The starting design was an 86-residue helical minibinder, set against a DUF4198 domain-containing protein from Porticoccus sp.

Target sequence: MVEVRFACIPSLGGVACTIDGITKISNEIGIASFFDISKGKHTYSVKSPSGWVFKNGNDPFNRPLFRSGTTTIEDSYPENQPWLMAMTFEEGTEPPQPPVPSEKLIQKIVTVSLLGGLIVWFSFRA

Starting binder sequence: SLKDFLKSMTAFVKDAVKKFKKLKKKGKKDLAKEHLENRQMMAIQALNANSRAKAKASDDDKKDLEIKTAVLTAAYKEFKELMKTL

Backbone model:
């Protein structure tokens, strides 16, 4: 028995998350949780609220998830760890550019972390 | 690709930090903590996937996976530091 957790990115409330025909709505931090789910194969789906479209998803083994389909919880999967289904959504049809300077934020995070000190990411070297 | 990964990670971290600050400003400390703990769990899943992939990878692919691991580790640590501000 495992927790199945739908975790939405961005932290989007109002996503209708369904496993085995049972639906819960994602909460304020973008989570919908189903407890006592057996291992093995299950059907699932997500339906975004108005103004949002499904982009992609990943299971705990980083295998791709579509907006609907099946997911298989491995028999060896630890029962004290949620089967976390990460689901990514985008607003409507908005063209992406120019966004915020994404690479600078990651560089800042890595650089600030370096006082404790190990790996420096320099994405601009590529 | 590594470029696509970095773009996705930037959006992931920005959204996580923005939501945390909003919840904290509203005085919802427990929910802000739960939010970042969930985002840490997503990072751990990606780190575990990278570790499995690295065991099978060519030397060239290992370099990309090491960079992804470093970025995910940095995100995990940033979320940990943010939670200390509660």
């Amino acid at each position: 028995m495992v927790e199945v957790r739908f975790a939405c990115i961005p932290s989007l409330g109002g996503v209708a998350c369904t496993i085995d025909g049972i639906t819960k709505i994602s909460n304020e931090i973008g989570i919908a949780s189903f407890f006592d789910i057996s291992k093995g194969k299950h059907t699932y789906s997500v339906k975004s609220p108005s103004g949002w479209v499904f982009k992609n998803g990943n299971d705990p083994f980083n295998r791709p998830l579509f907006r609907s389909g099946t997911t298989t919880i491995e028999d060896s999967y630890p029962e004290n760890q949620p089967w976390l289904m990460a689901m990514t959504f985008e607003e409507g049809t908005e063209p992406p550019q120019p966004p915020v300077p994404s690479e600078k934020l990651i560089q800042k995070i890595v650089t600030v972390s370096l006082l404790g000190g190990l790996i420096v990411w320099f994405s601009f070297r590529a | 690709s590594l470029k696509d990964f970095l773009k996705s990670m930037t959006a992931f971290v920005k959204d996580a930090v923005k939501k945390f600050k909003k919840l904290k400003k509203k005085g919802k400390k427990d929910l802000a903590k739960e939010h970042l703990e969930n985002r840490q769990m997503m990072a751990i899943q990606a780190l575990n996937a990278n570790s499995r992939a690295k065991a099978k990878a060519s030397d060239d692919d290992k370099k990309d996976l090491e960079i992804k691991t470093a970025v995910l580790t940095a995100a995990y640590k940033e979320f940990k530091e943010l939670m200390k501000t509660l």

All structures and binding effects described here were predicted by computation, and none was measured.

The binder's first helix placed Phe12, Asp15 and Lys19 beside the target's Ile9, Pro10, Ser11 and Glu28. Its second helix ran from the target's Ile29, across a strand surface that included Arg5 and Leu84, to the target's Pro60, Phe61 and Asn62. Each mutant was compared with the parent, the best design up to that point. Residues below belong to the binder unless assigned to the target.

The first mutant combined K19R, K28R, E34A and A49K. Lys19 had hydrogen-bonded to the backbone of target Glu28, Lys28 had paired with its charge, and Glu34 and Ala49 had touched target Ile29 and Asn62, respectively. Due to these mutations, the predicted interaction was severely undermined. No reliable pose emerged, so the damage could not be traced to any one position.

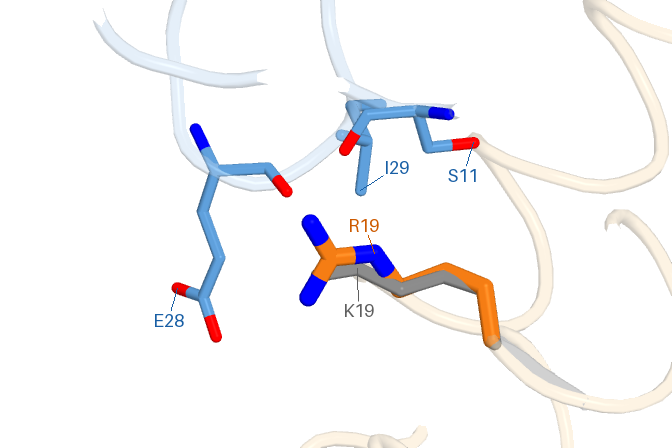
K19R near target Ser11, Glu28 and Ile29, with the mutant laid onto the parent's pose; old side chains are gray, new ones orange and target residues blue. Dashes in these pictures mark polar contacts in a single prediction; a bond that most other predictions lack is treated as absent in the text.

D15I replaced a first-helix aspartate that rested on target Pro10 and hydrogen-bonded to the side chain and backbone of target Ser11. As modeled, it greatly impaired binding. Isoleucine kept only the proline contact, the binder shifted, and Phe12 left target Ile9. A branched hydrocarbon was probably a poor substitute for an acid beside this loop's polar groups.

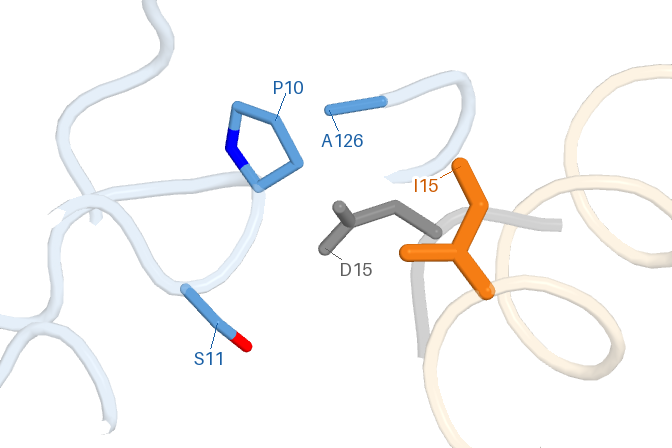
D15I with target Pro10, Ser11 and Ala126.

Next came D15M, R39Q, M42K and R52E together. Asp15 and Arg39 had both bonded to target Ser11, Met42 had covered target Ala7, Ile9 and Leu84, and Arg52 had leaned on target Phe61. Here is what the set did to predicted affinity: it lowered it sharply. The complex could not be placed with confidence. Removing two partners of the serine and putting a charge on a hydrophobic patch were both plausible causes.

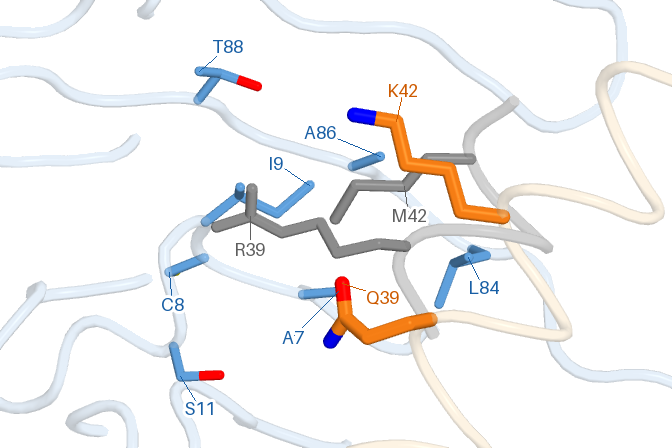
M42K and R39Q with target Ala7, Ile9, Ser11, Leu84 and Ala86.

F12M exchanged the first-helix aromatic ring that lay against target Ile9 for a flexible chain. With this mutation, computed affinity decreased relative to the parent. Methionine found no lasting contact and the pose moved. In this setting, the rigid ring probably met the isoleucine more dependably.

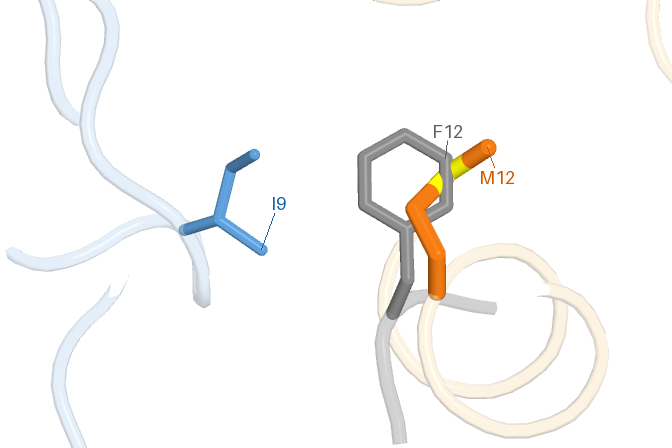
F12M beside target Ile9.

D15E and H35V altered two hydrogen-bond partners of target Ser11, which also touched target Pro10 and Ile29, respectively. The predicted binding call was a gain, and this mutant became the parent. Both new residues kept the packing but lacked the serine bonds. In the shifted pose, Arg39 reached target Ile9 and Met42 reached target Ala86. Better nonpolar packing may have outweighed the lost bonds, though neither mutation could be credited alone.

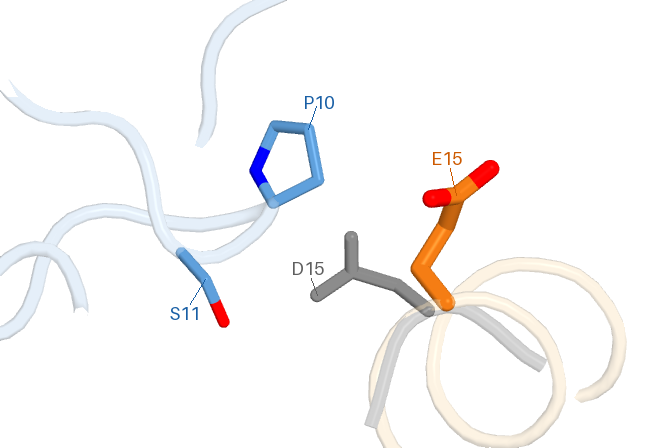
D15E with target Pro10 and Ser11.

N38D put a charge on the second-helix residue that hydrogen-bonded to target Arg5. This mutant was expected to bind far less tightly than the parent. Asp38 did form a salt bridge with the arginine, but the binder moved, and both Phe12 and Arg39 lost target Ile9. The ion pair probably could not repay the lost packing and the cost of stripping water from a carboxylate.

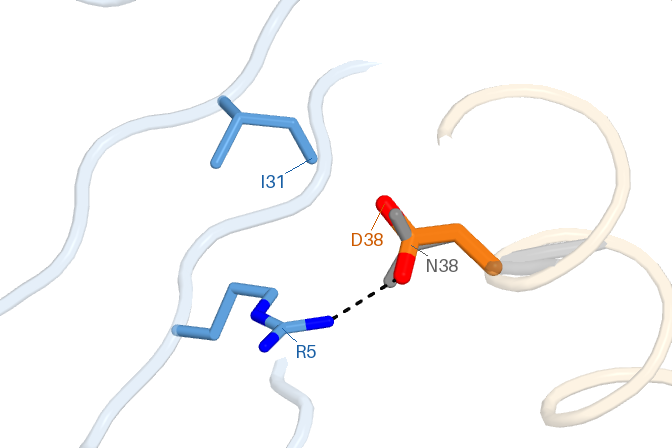
N38D with target Arg5 and Ile31, the parent laid onto the mutant's pose.

K19N was paired with Q45L. Lys19 had touched target Ser11 and Ile29 while bonding to the backbone of target Glu28, and Gln45 had rested on target Pro60 and Leu84. Due to the pair, the modeled interaction was badly weakened. Asn19 bonded to the serine but reached neither of its other former partners, Leu45 kept only the proline, and Arg52 lost its backbone bond to target Phe61. Disturbance at both ends of the interface may have been responsible.

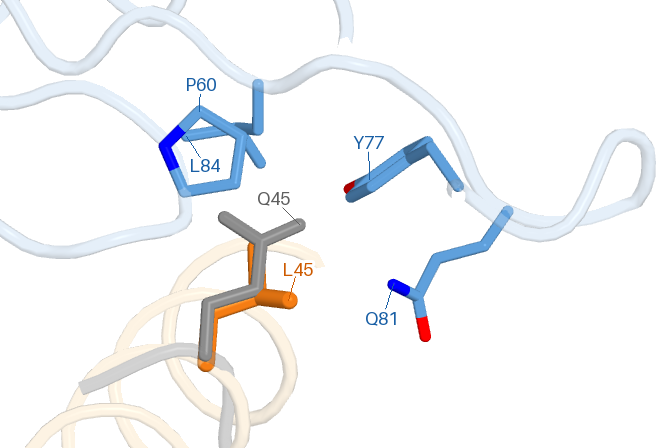
Q45L with target Pro60, Tyr77, Gln81 and Leu84, the parent laid onto the mutant's pose.

Q45N shortened that same glutamine, over target Pro60 and Leu84, by one carbon. In the model it enhanced binding, and it was carried forward. The pose adjusted and Asn45 touched only the proline, as leucine had, so the contacts did not explain the gain. A compact polar side chain may simply have fitted better here.

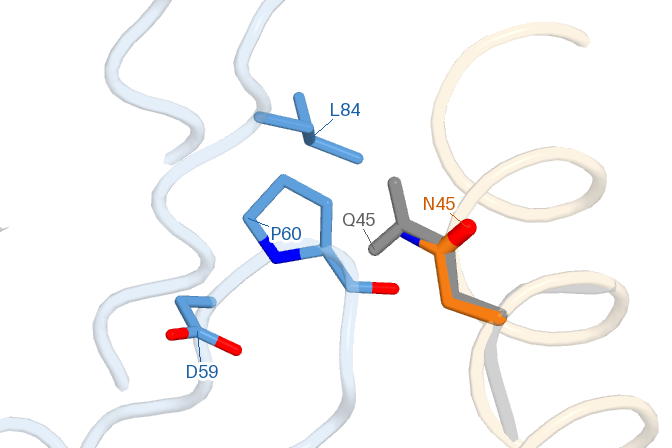
Q45N with target Asp59, Pro60 and Leu84.

Another mutant carried K3R, F12E, E15R and M42F. Lys3 had no regular partner, Phe12 lay on target Ile9, Glu15 met target Pro10 and Ser11, and Met42 covered target Ile9, Leu84 and Ala86. The effect on predicted affinity was a steep drop, and no trustworthy pose was found. Charging a hydrophobic contact, reversing the charge at position 15 and crowding position 42 could each have contributed.

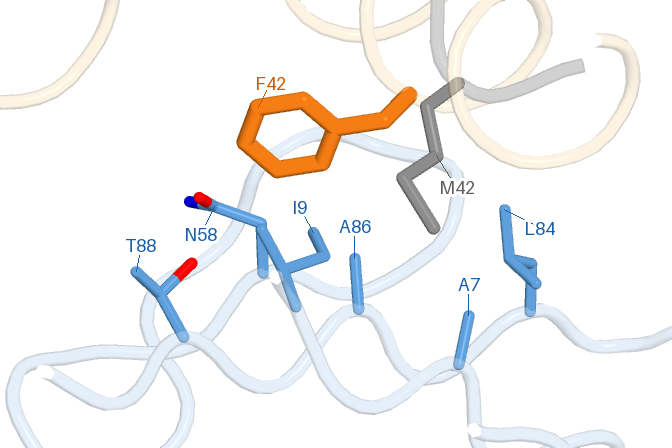
M42F with target Ala7, Ile9, Leu84 and Ala86.

M9V, L23F, R52M and L82N were then tested together. Met9 had grazed target Trp121, Leu23 had brushed target Glu28 and Ile29, Arg52 had bonded to the backbone of target Phe61, and Leu82 had no steady partner. Computed affinity fell below the parent's. Phe23 pressed against both of its neighbors, but Lys19 lost its hold on those same residues and Met52 made no stable contact. The larger ring may have gained its place at the lysine's expense.

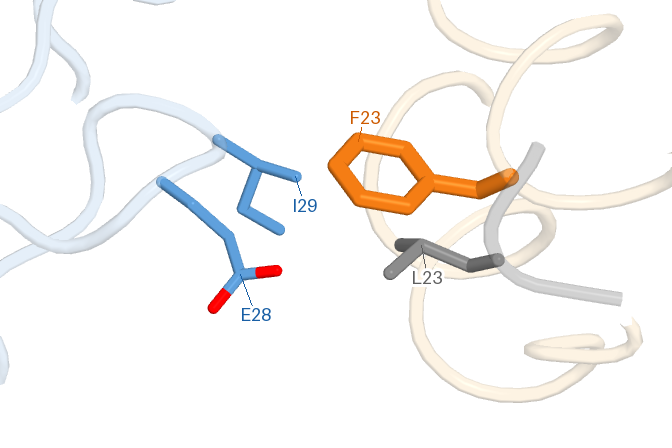
L23F with target Glu28 and Ile29.

V35L, N38T and M42I changed successive turns of the second helix, accompanied by M83K away from the interface. Val35 had touched target Ile29, Asn38 had bonded to target Arg5, and Met42 had covered target Ile9, Leu84 and Ala86. The prediction was a gain in binding, making this the new parent.

Leu35 stayed on target Ile29, and Ile42 kept target Leu84 and Ala86. Thr38 retained the arginine bond while adding packing against target Ile31 and Leu84, as suits a side chain with both a hydroxyl and a methyl group. Glu15 also gained a backbone bond to target Ser11, while Leu23 and Glu34 settled onto target Ile29 and Ile31, respectively. The benefit probably reflected a closer overall fit, and it belonged to the set as a whole.

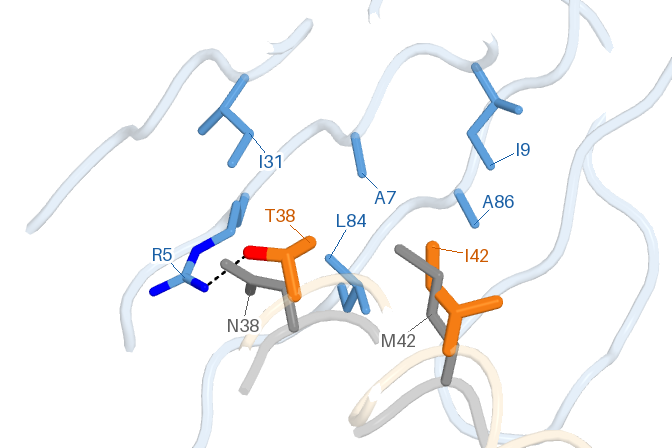
M42I and N38T with target Arg5, Ile9, Ile31, Leu84 and Ala86.

E15L, K19R and R39N replaced three residues surrounding target Ser11, while A70N changed a third-helix position with no steady contact. This mutant was expected to bind less tightly than the parent. Leu15 kept only target Pro10, Asn39 lost contact, and Thr38 slipped off target Leu84. Arg19 bonded to the backbones of target Ser11 and Glu28, but that apparently did not make up for the polar contacts removed.

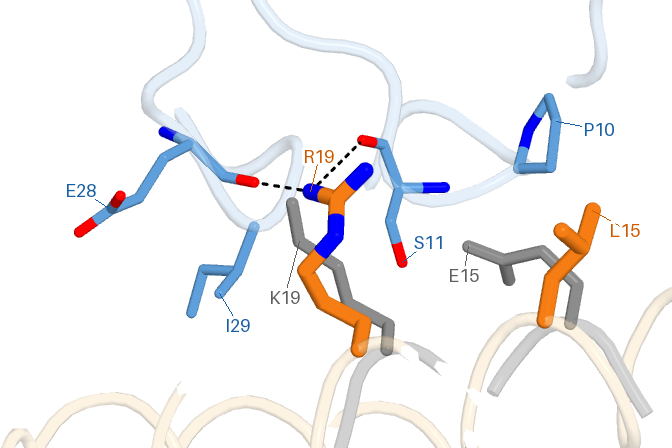
K19R and E15L with target Pro10, Ser11, Glu28 and Ile29.

K14Y placed an aromatic ring at a first-helix position that had no consistent contact with the target. The predicted interaction was essentially undisturbed, and the parent was kept. Tyrosine found no partner either, suggesting that the position contributed little to the interface.

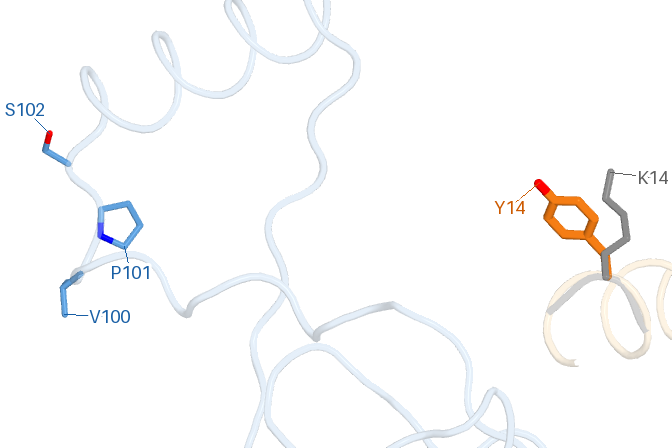
K14Y with target Val100, Pro101 and Ser102.

K14A, L23V, E34Q and E78R followed as a group. Lys14 had been free, Leu23 had touched target Ile29, Glu34 had lain across target Ile29 and Ile31, and Glu78 had met target Phe124. As modeled, binding was about unchanged, so the parent stayed. Gln34 preserved both contacts, suggesting that length mattered more than charge there. Val23 made only glancing contact and Arg78 lost the phenylalanine, perhaps offset by a new salt bridge from Lys26 to target Glu28.

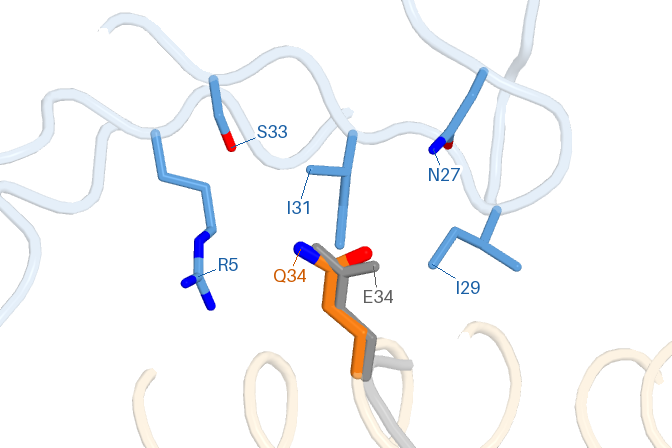
E34Q with target Arg5, Asn27, Ile29 and Ile31.

K19M and A49S altered the lysine spanning target Ser11, Glu28 and Ile29 and the alanine against target Asn62. Together they kept predicted affinity roughly level and were not retained. Met19 touched only the serine, while Ser49 still fitted against the asparagine. The lysine's backbone hydrogen bond therefore seemed dispensable in this setting.

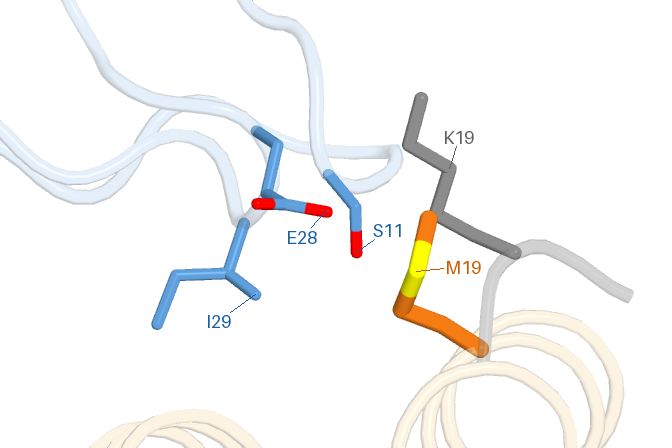
K19M with target Ser11, Glu28 and Ile29.

L23A, E34D, R39H and A46Y made up the next mutant. Leu23 and Glu34 had flanked target Ile29, Arg39 had bonded to target Ser11, and Ala46 had just reached target Asn62. Computed affinity decreased greatly relative to the parent. Tyr46 gained a bond to target Asn58, but the three shortened side chains kept little or no contact, and Glu15 lost both bonds to the serine. One new hydrogen bond was probably a poor exchange for such widespread loosening.

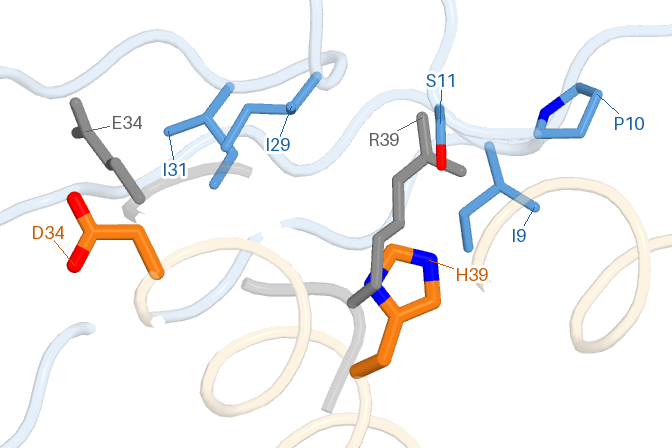
E34D and R39H with target Ile9, Ser11, Ile29 and Ile31.

K14R swapped the unengaged Lys14 for another basic residue. The predicted call was no real change, and the parent stood. Arginine only skimmed target Val100, again consistent with a permissive position at the margin.

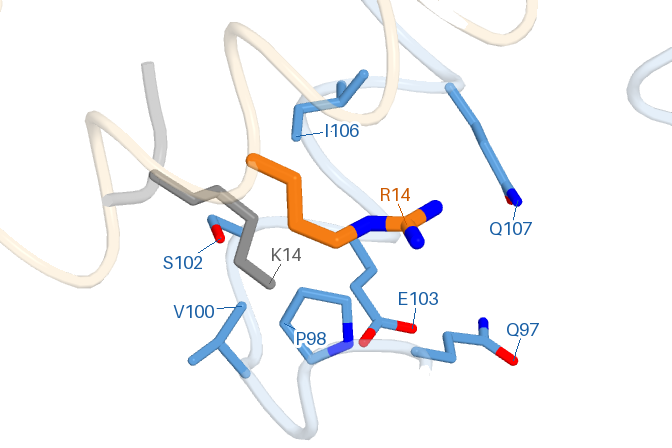
K14R with target Pro98, Val100, Ser102 and Glu103.

F12M was combined with I42V, changing the ring on target Ile9 and the isoleucine on target Leu84 and Ala86. This mutant was expected to bind about as well as the parent, which it did not replace. Both new side chains touched their partners only lightly, but Arg39 moved onto target Ile9 and Glu15 closed on target Ser11. These adjustments may have compensated. Since F12M alone had lowered predicted binding in the starting design, its cost appeared to depend on context.

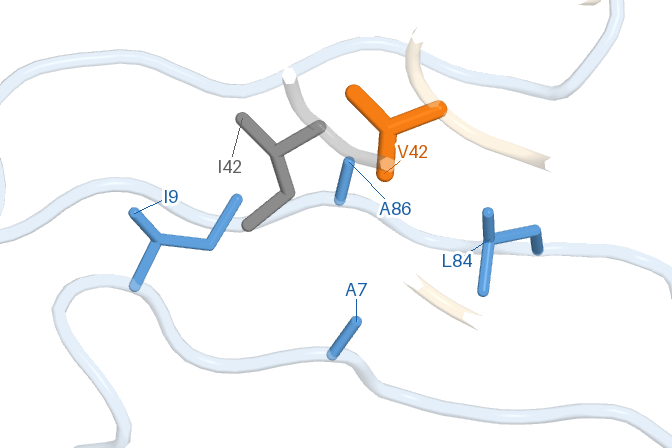
I42V with target Ala7, Ile9, Leu84 and Ala86.

The best design overall carried D15E, H35L (by way of valine), N38T, M42I, Q45N and M83K. It was predicted to bind far better than the start, with a confidently modeled interface that also brought third-helix Ala74 and Glu78 against target Trp121 and Phe124.

Final binder sequence: SLKDFLKSMTAFVKEAVKKFKKLKKKGKKDLAKELLETRQMIAINALNANSRAKAKASDDDKKDLEIKTAVLTAAYKEFKELKKTL

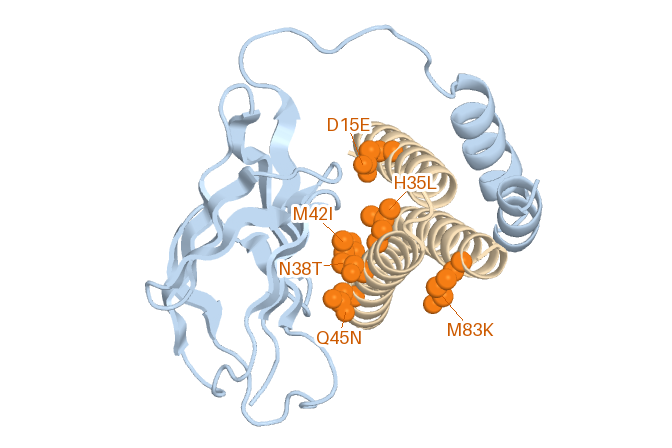
The final complex, with the target pale blue, the binder pale orange and side chains that differ from the start shown as orange spheres.

Taken together, the predictions favored polar partners for the target's Ser11 loop, with hydrophobic packing alongside. The preferred binder had an acid at position 15, ideally glutamate, and arginine at 39, although that arginine was only ever replaced in combination. It set Phe12 against target Ile9, Leu35 against target Ile29, and a medium-sized aliphatic residue at 42 over target Leu84 and Ala86. It offered target Arg5 a neutral hydrogen-bond partner, Thr38, and target Pro60 the compact Asn45, while Arg52 held the backbone of target Phe61. Position 14 was permissive, 34 accepted glutamate or glutamine, and 49 accepted alanine or serine.

The predictions argued most directly against isoleucine at 15 and aspartate at 38. Less certainly, because the mutations came in groups, they disfavored other nonacidic residues at 15, a charge at 12, lysine or phenylalanine at 42, and shortening several contact residues at once. Above all, they favored keeping the whole surface seated over gaining a single salt bridge or hydrogen bond.